User: The target is a universal stress protein from Halobacteria.

Target sequence: MAIVAAIDDSEGAATVLEEAQTLAADLEEELHAVHVLKRSELVDVLEKDVKGQDPIENYEAQQIGESIVSRALGESTLPDPTVSVRVGDPATEITAYAEKQDARYVVIGGRQRSPTGKALFGSVTQKVIFDSPAPIVSVGLE

Starting antibody Fv: VH: QITLKESGPTLVKPTQTLTLTCTFSGFSIFNPFFSVSWIRQPPGKALEWLALIYATDKEVNNPSLKSRLTVTKDTSKNQVVLTMTNMDPVDTATYYCARRRALLPFAYWGQGTLVTVSS VL: DIQMTQSPSSLSTSVGDRVTITCRASQGIRNSLAWYQQKPGKAPKLLIYEASTLESGVASRFSGSGSGTDFTFTISSLQPEDVATYFCQQRGWFPFTFGQGTKLEIK

This is the structural model for those sequences.
């Protein structure tokens, strides 16, 4: 089983990831940090399914996700997560990844967090709560 | 306004090592969505992509030149540095730094610097 | 490496004429192709990306089409300021590779 943390490029990402790292360490579970690239943010050039996709697109998507997670980790002394990057609808991809990993918990940003224009997981949080295959840990970001 | 500017020597002797610096204004080289490349153009010839570096410091080099190329970042100066060893007269070219948003082509280019390799 | 072959190598035509330049990839690159304009002594300027998407601020007389291996760049009505060399570039595979260019002149 694994702890799945949904990580975006917001200022709150560090708090979400820190809480997820602590939870994973306390439960002796693997931590997976998932970042979802929305097509609207990338001029709709990415394909969701990898069949027939150019290898460089997958490589660069992974580099973006790793960079976002690395920035959120900062100088953390806790073990680094496995970084997974998905392309598509954030709620759908987070939920699918959590199911695939047999997630014990899905960790997401808190309720009422709503950075205008940066809310990759604003309405996404509601949808993940409804659709998640695992219990949700909502991190407060007041 | 985003700007890129190449600097370094304009004349290099065969076998010497070339070091070029690209200095950025108006954006951070830490932005996860962008990578910086070095691209050269011999006089009258096609552009040749040399290498890139991501925000993660991962480097990808053109395989034909891999053993000769190193790309690094100096984050305190917002700079990207190309090092190219064992220069030869066939390496005479205008050298550009260019920035691309990942998955998109090169939208931002420096003005270029001509490097001549001769005895 | 993916070879990018442009045709023609050079072209001389009149103001107002339609200009067509082709680019062929040695293997499939889907729509991962860009077109650049380069004037003498200047860096390349991006005109078109993803085979057919016009870059912001680029004149509507420029257009691109194609997918897979065969791509076309068109200037619908040539203007005096369009005198330049035009390049295609693929970004589907490392290393990124460019066409040899097409030098466009006005008679």

Model: All structures and binding changes described here are computed predictions, not experimental observations.

User: Numbering each chain sequentially, with H: and L: for the antibody's heavy and light chains and no prefix for the target, what does H:N31R do?

Model: H:N31, in CDR-H1, only grazes R71. The variant is predicted to bind far more weakly, and no reliable pose emerges. So faint a contact does not explain the loss.

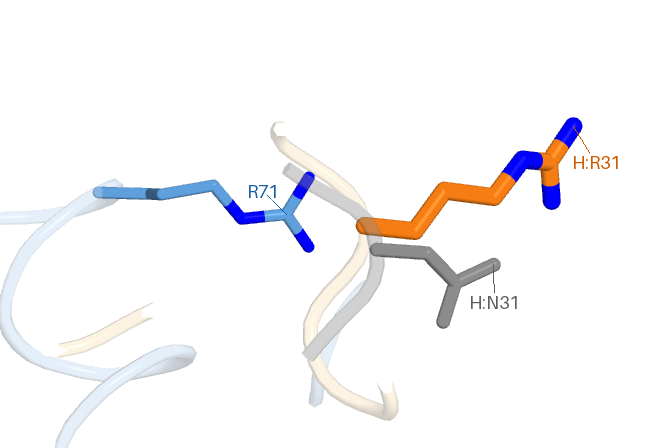
H:N31R near R71, with the old side chain gray, the new one orange and target residues blue. Throughout, dashed lines are the polar contacts of just the one model drawn; the discussion ignores those that don't recur across predictions.

User: What about the opposite charge, H:N31E?

Model: Replacing the same asparagine beside R71 with glutamate also ranks far lower, again without a dependable pose. Since both charges fare badly, side-chain length may be the problem.

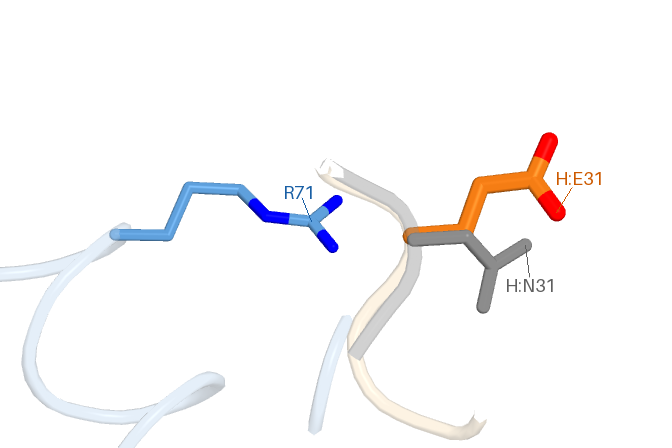
H:N31E near R71, overlaid on the earlier pose.

User: And H:L103F, in CDR-H3?

Model: The leucine rests against L42 and E57, and its backbone hydrogen-bonds to E60. The swap is predicted to improve binding and becomes the baseline. Phenylalanine loses that bond but keeps both neighbors and adds packing against L37, E60, A61 and I64. Its ring probably covers this partly hydrophobic surface more fully.

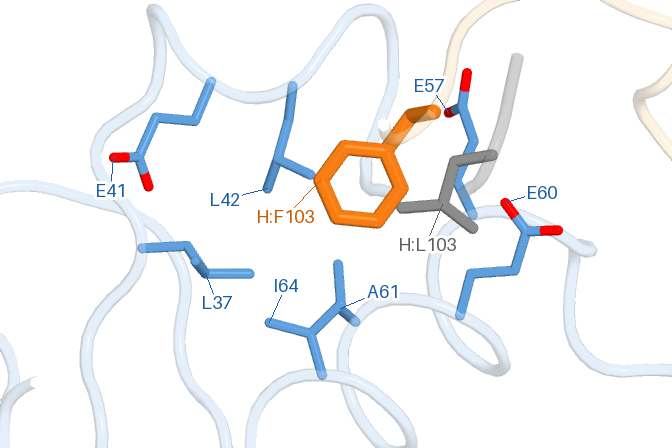
H:L103F among L37, L42, E57, E60, A61 and I64.

User: How does L:W93S/L:F96T fare?

Model: In CDR-L3, L:W93 lies against D49, D54 and P55, and L:F96 against I56. The pair is predicted to be very damaging, leaving no trustworthy pose. Trading two rings for small polar groups may remove needed packing, though neither swap can be blamed alone.

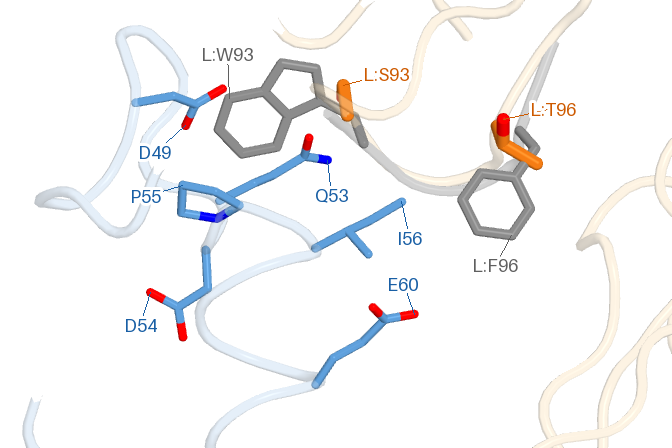
L:W93S/L:F96T near D49, D54, P55 and I56, overlaid on the earlier pose.

User: What about L:F96W alone?

Model: This enlarges the ring that meets I56. It is predicted to impair binding severely, and the pose is uncertain. The space beside I56 may be too tight for tryptophan.

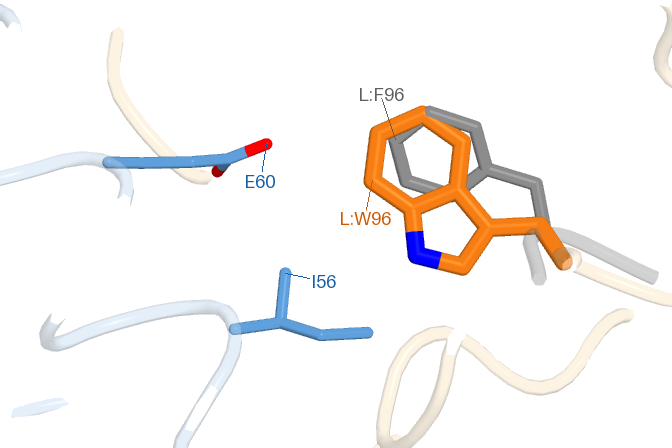
L:F96W near I56 and E60.

User: What happens with L:R30F?

Model: This CDR-L1 arginine just brushes L46. The variant ranks far below the baseline and cannot be placed reliably. A positive charge may suit the acidic target surface nearby better than a hydrophobic ring does.

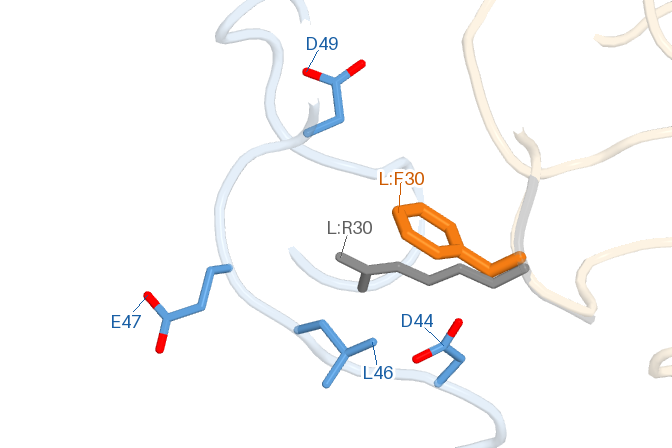
L:R30F near D44, L46, E47 and D49, overlaid on the earlier pose.

User: And L:F94I?

Model: L:F94, in CDR-L3, spans I56 and Y59. With isoleucine, the antibody is predicted to bind more weakly. The I56 contact survives but Y59 is lost, probably because the branched side chain lacks the ring's reach.

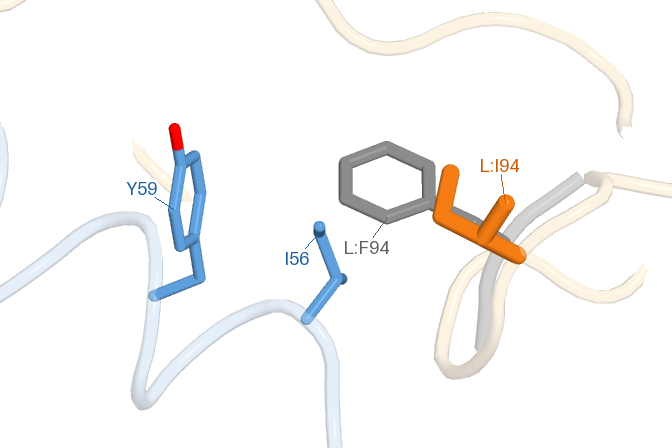
L:F94I beside I56 and Y59.

User: What does H:N31D/H:F33W do?

Model: In the current baseline, H:N31 has no stable target contact, while its CDR-H1 neighbor H:F33 sits against I64. The pair is predicted to be advantageous, and both swaps carry forward. Tryptophan reaches L42 as well as I64, while aspartate makes no lasting contact. The pose also shifts, and L:R30 gains a salt bridge to D54. Broader hydrophobic packing and this bridge plausibly help, but the two swaps' effects cannot be separated.

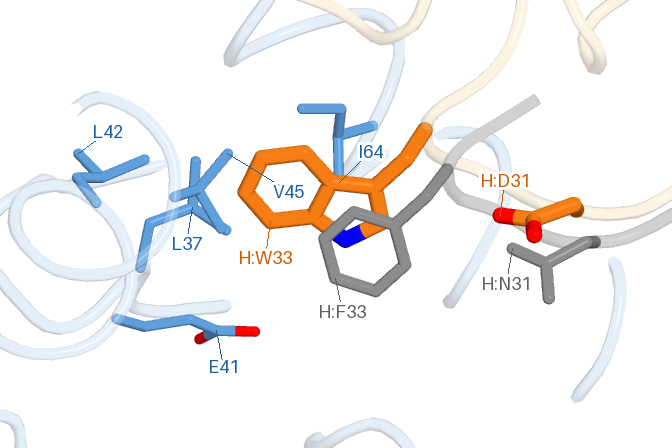
H:N31D/H:F33W with L37, E41, L42, V45 and I64.

User: How about L:W93E?

Model: The tryptophan now leans on P55. This variant is predicted to bind more tightly and takes over as the baseline. Glutamate merely skims I56, so the contacts do not account for the gain.

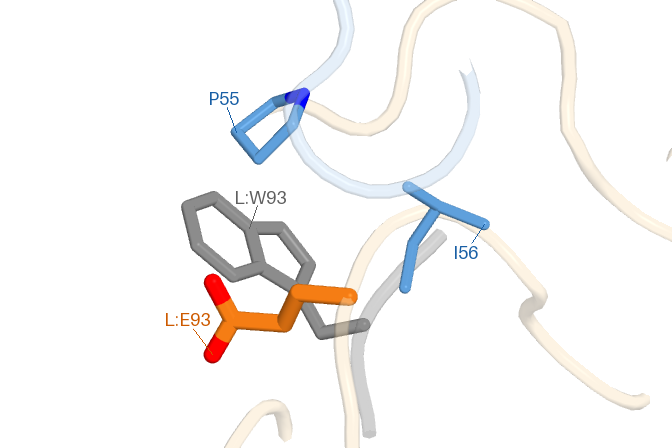
L:W93E beside P55 and I56.

User: What comes of H:V60L/H:F103S?

Model: H:V60, in CDR-H2, touches Y59. H:F103 contacts L46, E57, E60, A61 and I64, with a backbone hydrogen bond to E60. Together the swaps are predicted to be tolerated, ranking about level, so the baseline stands.

Leucine still meets Y59. Serine sits against L42, pairs with it backbone to backbone, and hydrogen-bonds to E60. Elsewhere, H:A102 leaves E60 and I64, while H:P32 reaches S67, H:W33 reaches L37, and H:R101 forms a salt bridge with D44. These additions may offset the missing ring.

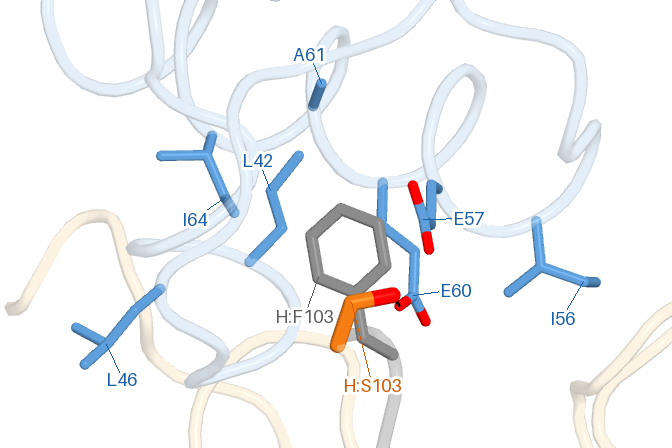
H:F103S among L42, L46, E57, E60, A61 and I64.

User: And H:F103K?

Model: This removes the same ring from between L46 and the helix carrying E60. It is predicted to be very harmful. Lysine only grazes V45 and E47, and H:A102 loses its packing, although L:R91 gains a salt bridge to D54. Unlike serine, lysine seems to supply too little in exchange for the ring.

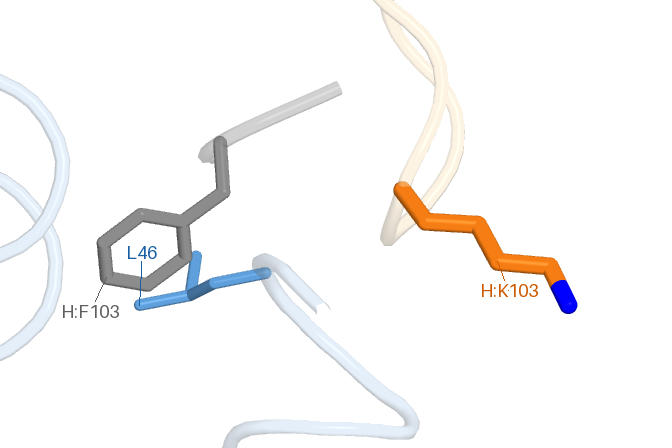
H:F103K near L46, with the earlier binder overlaid on the new pose.

User: What does L:R91Y change?

Model: In the baseline, this CDR-L3 arginine lies close to K48, another positive charge. The swap is predicted to be helpful and is kept. Tyrosine touches K48 and I56 only lightly, so relief of repulsion is a likely reason. Contacts also rearrange: H:F103 gains a backbone hydrogen bond to K48, H:P32 meets S67 and H:W33 meets L37, while H:A102 leaves E60 and I64, and L:F94 leaves Y59.

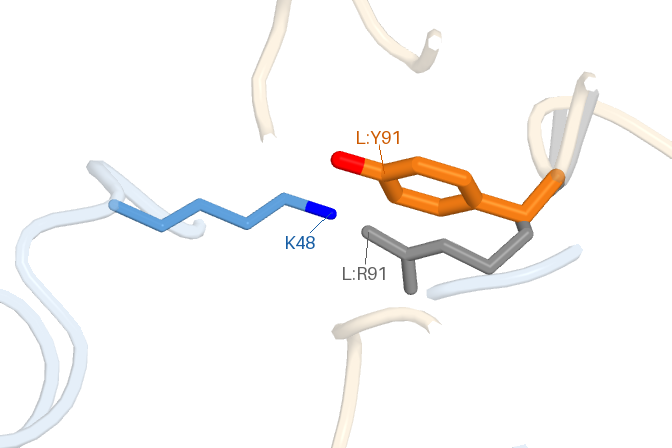
L:R91Y beside K48.

User: What if L:E93W puts the tryptophan back?

Model: The glutamate still makes only glancing contact with I56. Reverting it ranks far lower. Tryptophan regains P55, L:G92 forms a backbone hydrogen bond with I56, and L:F94 recovers Y59, but H:F103 loses its packing against L46, K48 and V50. The light chain's gains may come at the expense of CDR-H3.

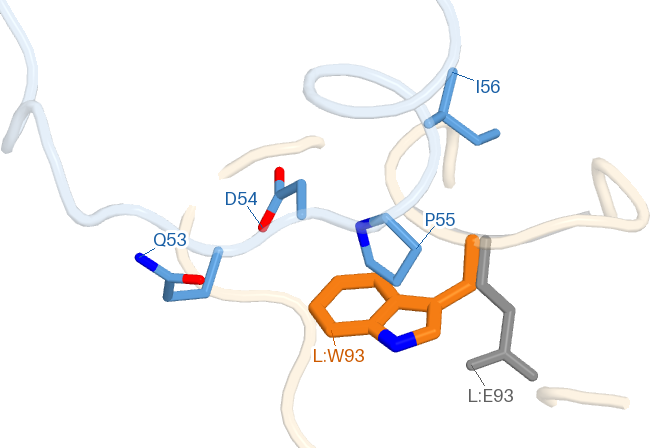
L:E93W near Q53, D54, P55 and I56.

User: How does H:A55L/L:S32D compare?

Model: H:A55, in CDR-H2, brushes S67, and L:S32, in CDR-L1, brushes K48. The combination is predicted to impair binding. Aspartate forms a salt bridge with K48 but sits near the acidic D54 and E57. Leucine finds no steady partner, H:P32 loses I68, and H:T56 loses E66. Repulsion, lost packing or both could outweigh the bridge.

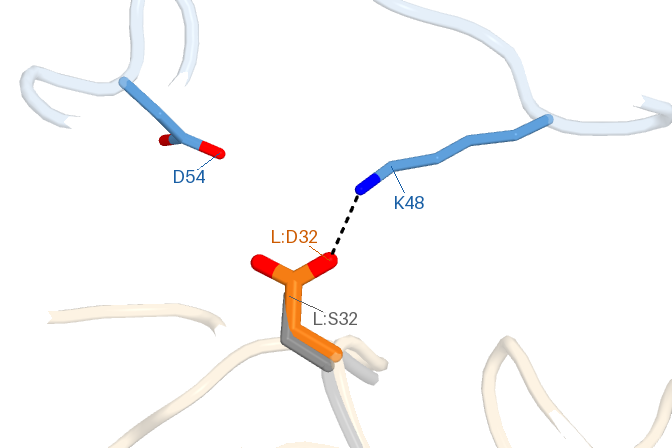
L:S32D near K48 and D54.

User: And H:Y54W/H:L104H?

Model: H:Y54, in CDR-H2, lies against Y59, E60 and Q63 and hydrogen-bonds to E60. H:L104, in CDR-H3, contacts L46 and K48. The variant is predicted to bind much more weakly. Tryptophan keeps the packing but loses the hydrogen bond, histidine makes no stable contact, and L:Y49 loses its hydrogen bond to the L46 backbone. Either swap could be responsible.

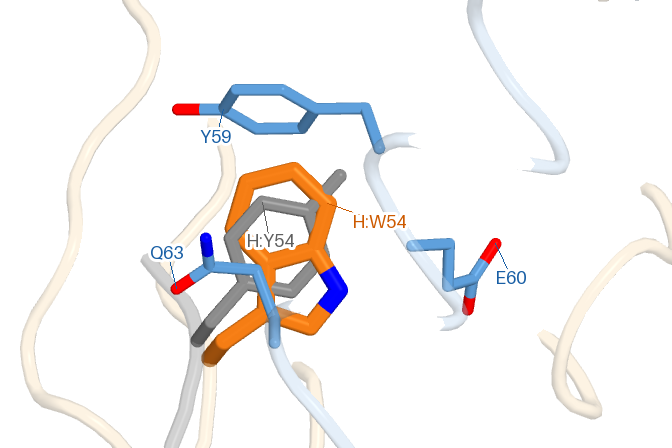
H:Y54W beside Y59, E60 and Q63.

User: Which design ranks highest overall?

Model: The one carrying H:N31D/H:F33W/H:L103F/L:R91Y/L:W93E. It is predicted to bind far more tightly than the start, with a confidently modelled interface.

Its sequences: VH: QITLKESGPTLVKPTQTLTLTCTFSGFSIFDPWFSVSWIRQPPGKALEWLALIYATDKEVNNPSLKSRLTVTKDTSKNQVVLTMTNMDPVDTATYYCARRRAFLPFAYWGQGTLVTVSS VL: DIQMTQSPSSLSTSVGDRVTITCRASQGIRNSLAWYQQKPGKAPKLLIYEASTLESGVASRFSGSGSGTDFTFTISSLQPEDVATYFCQQYGEFPFTFGQGTKLEIK

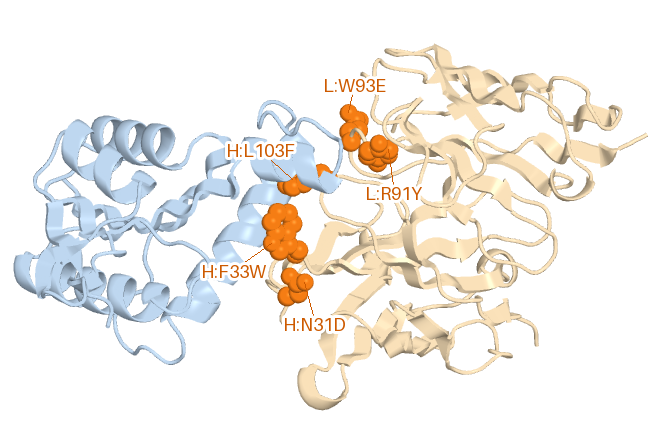
The final complex, with the target pale blue, the binder pale orange and changed side chains as orange spheres.

User: What does this target want from a binder?

Model: The predictions favor aromatic rings at H:33 and H:103 over the hydrophobic patch around L42 and I64, although serine at H:103 is tolerated alongside H:V60L. Along the helix, E60 takes a hydrogen bond from H:Y54 and a salt bridge from H:R100, while H:T56 hydrogen-bonds to Q63. Phenylalanines at L:94 and L:96 suit I56, and leucine at H:104 covers L46 and K48.

They also favor matched charges: L:R30 with D54, L:E50 with K48, and a neutral tyrosine at L:91. At L:93, glutamate outranks tryptophan despite touching little.

They disfavor long charged residues at H:31, lysine at H:103, phenylalanine at L:30 and extra bulk at L:96. An added acid near D54 and E57 also warrants caution, though that evidence comes from a paired swap.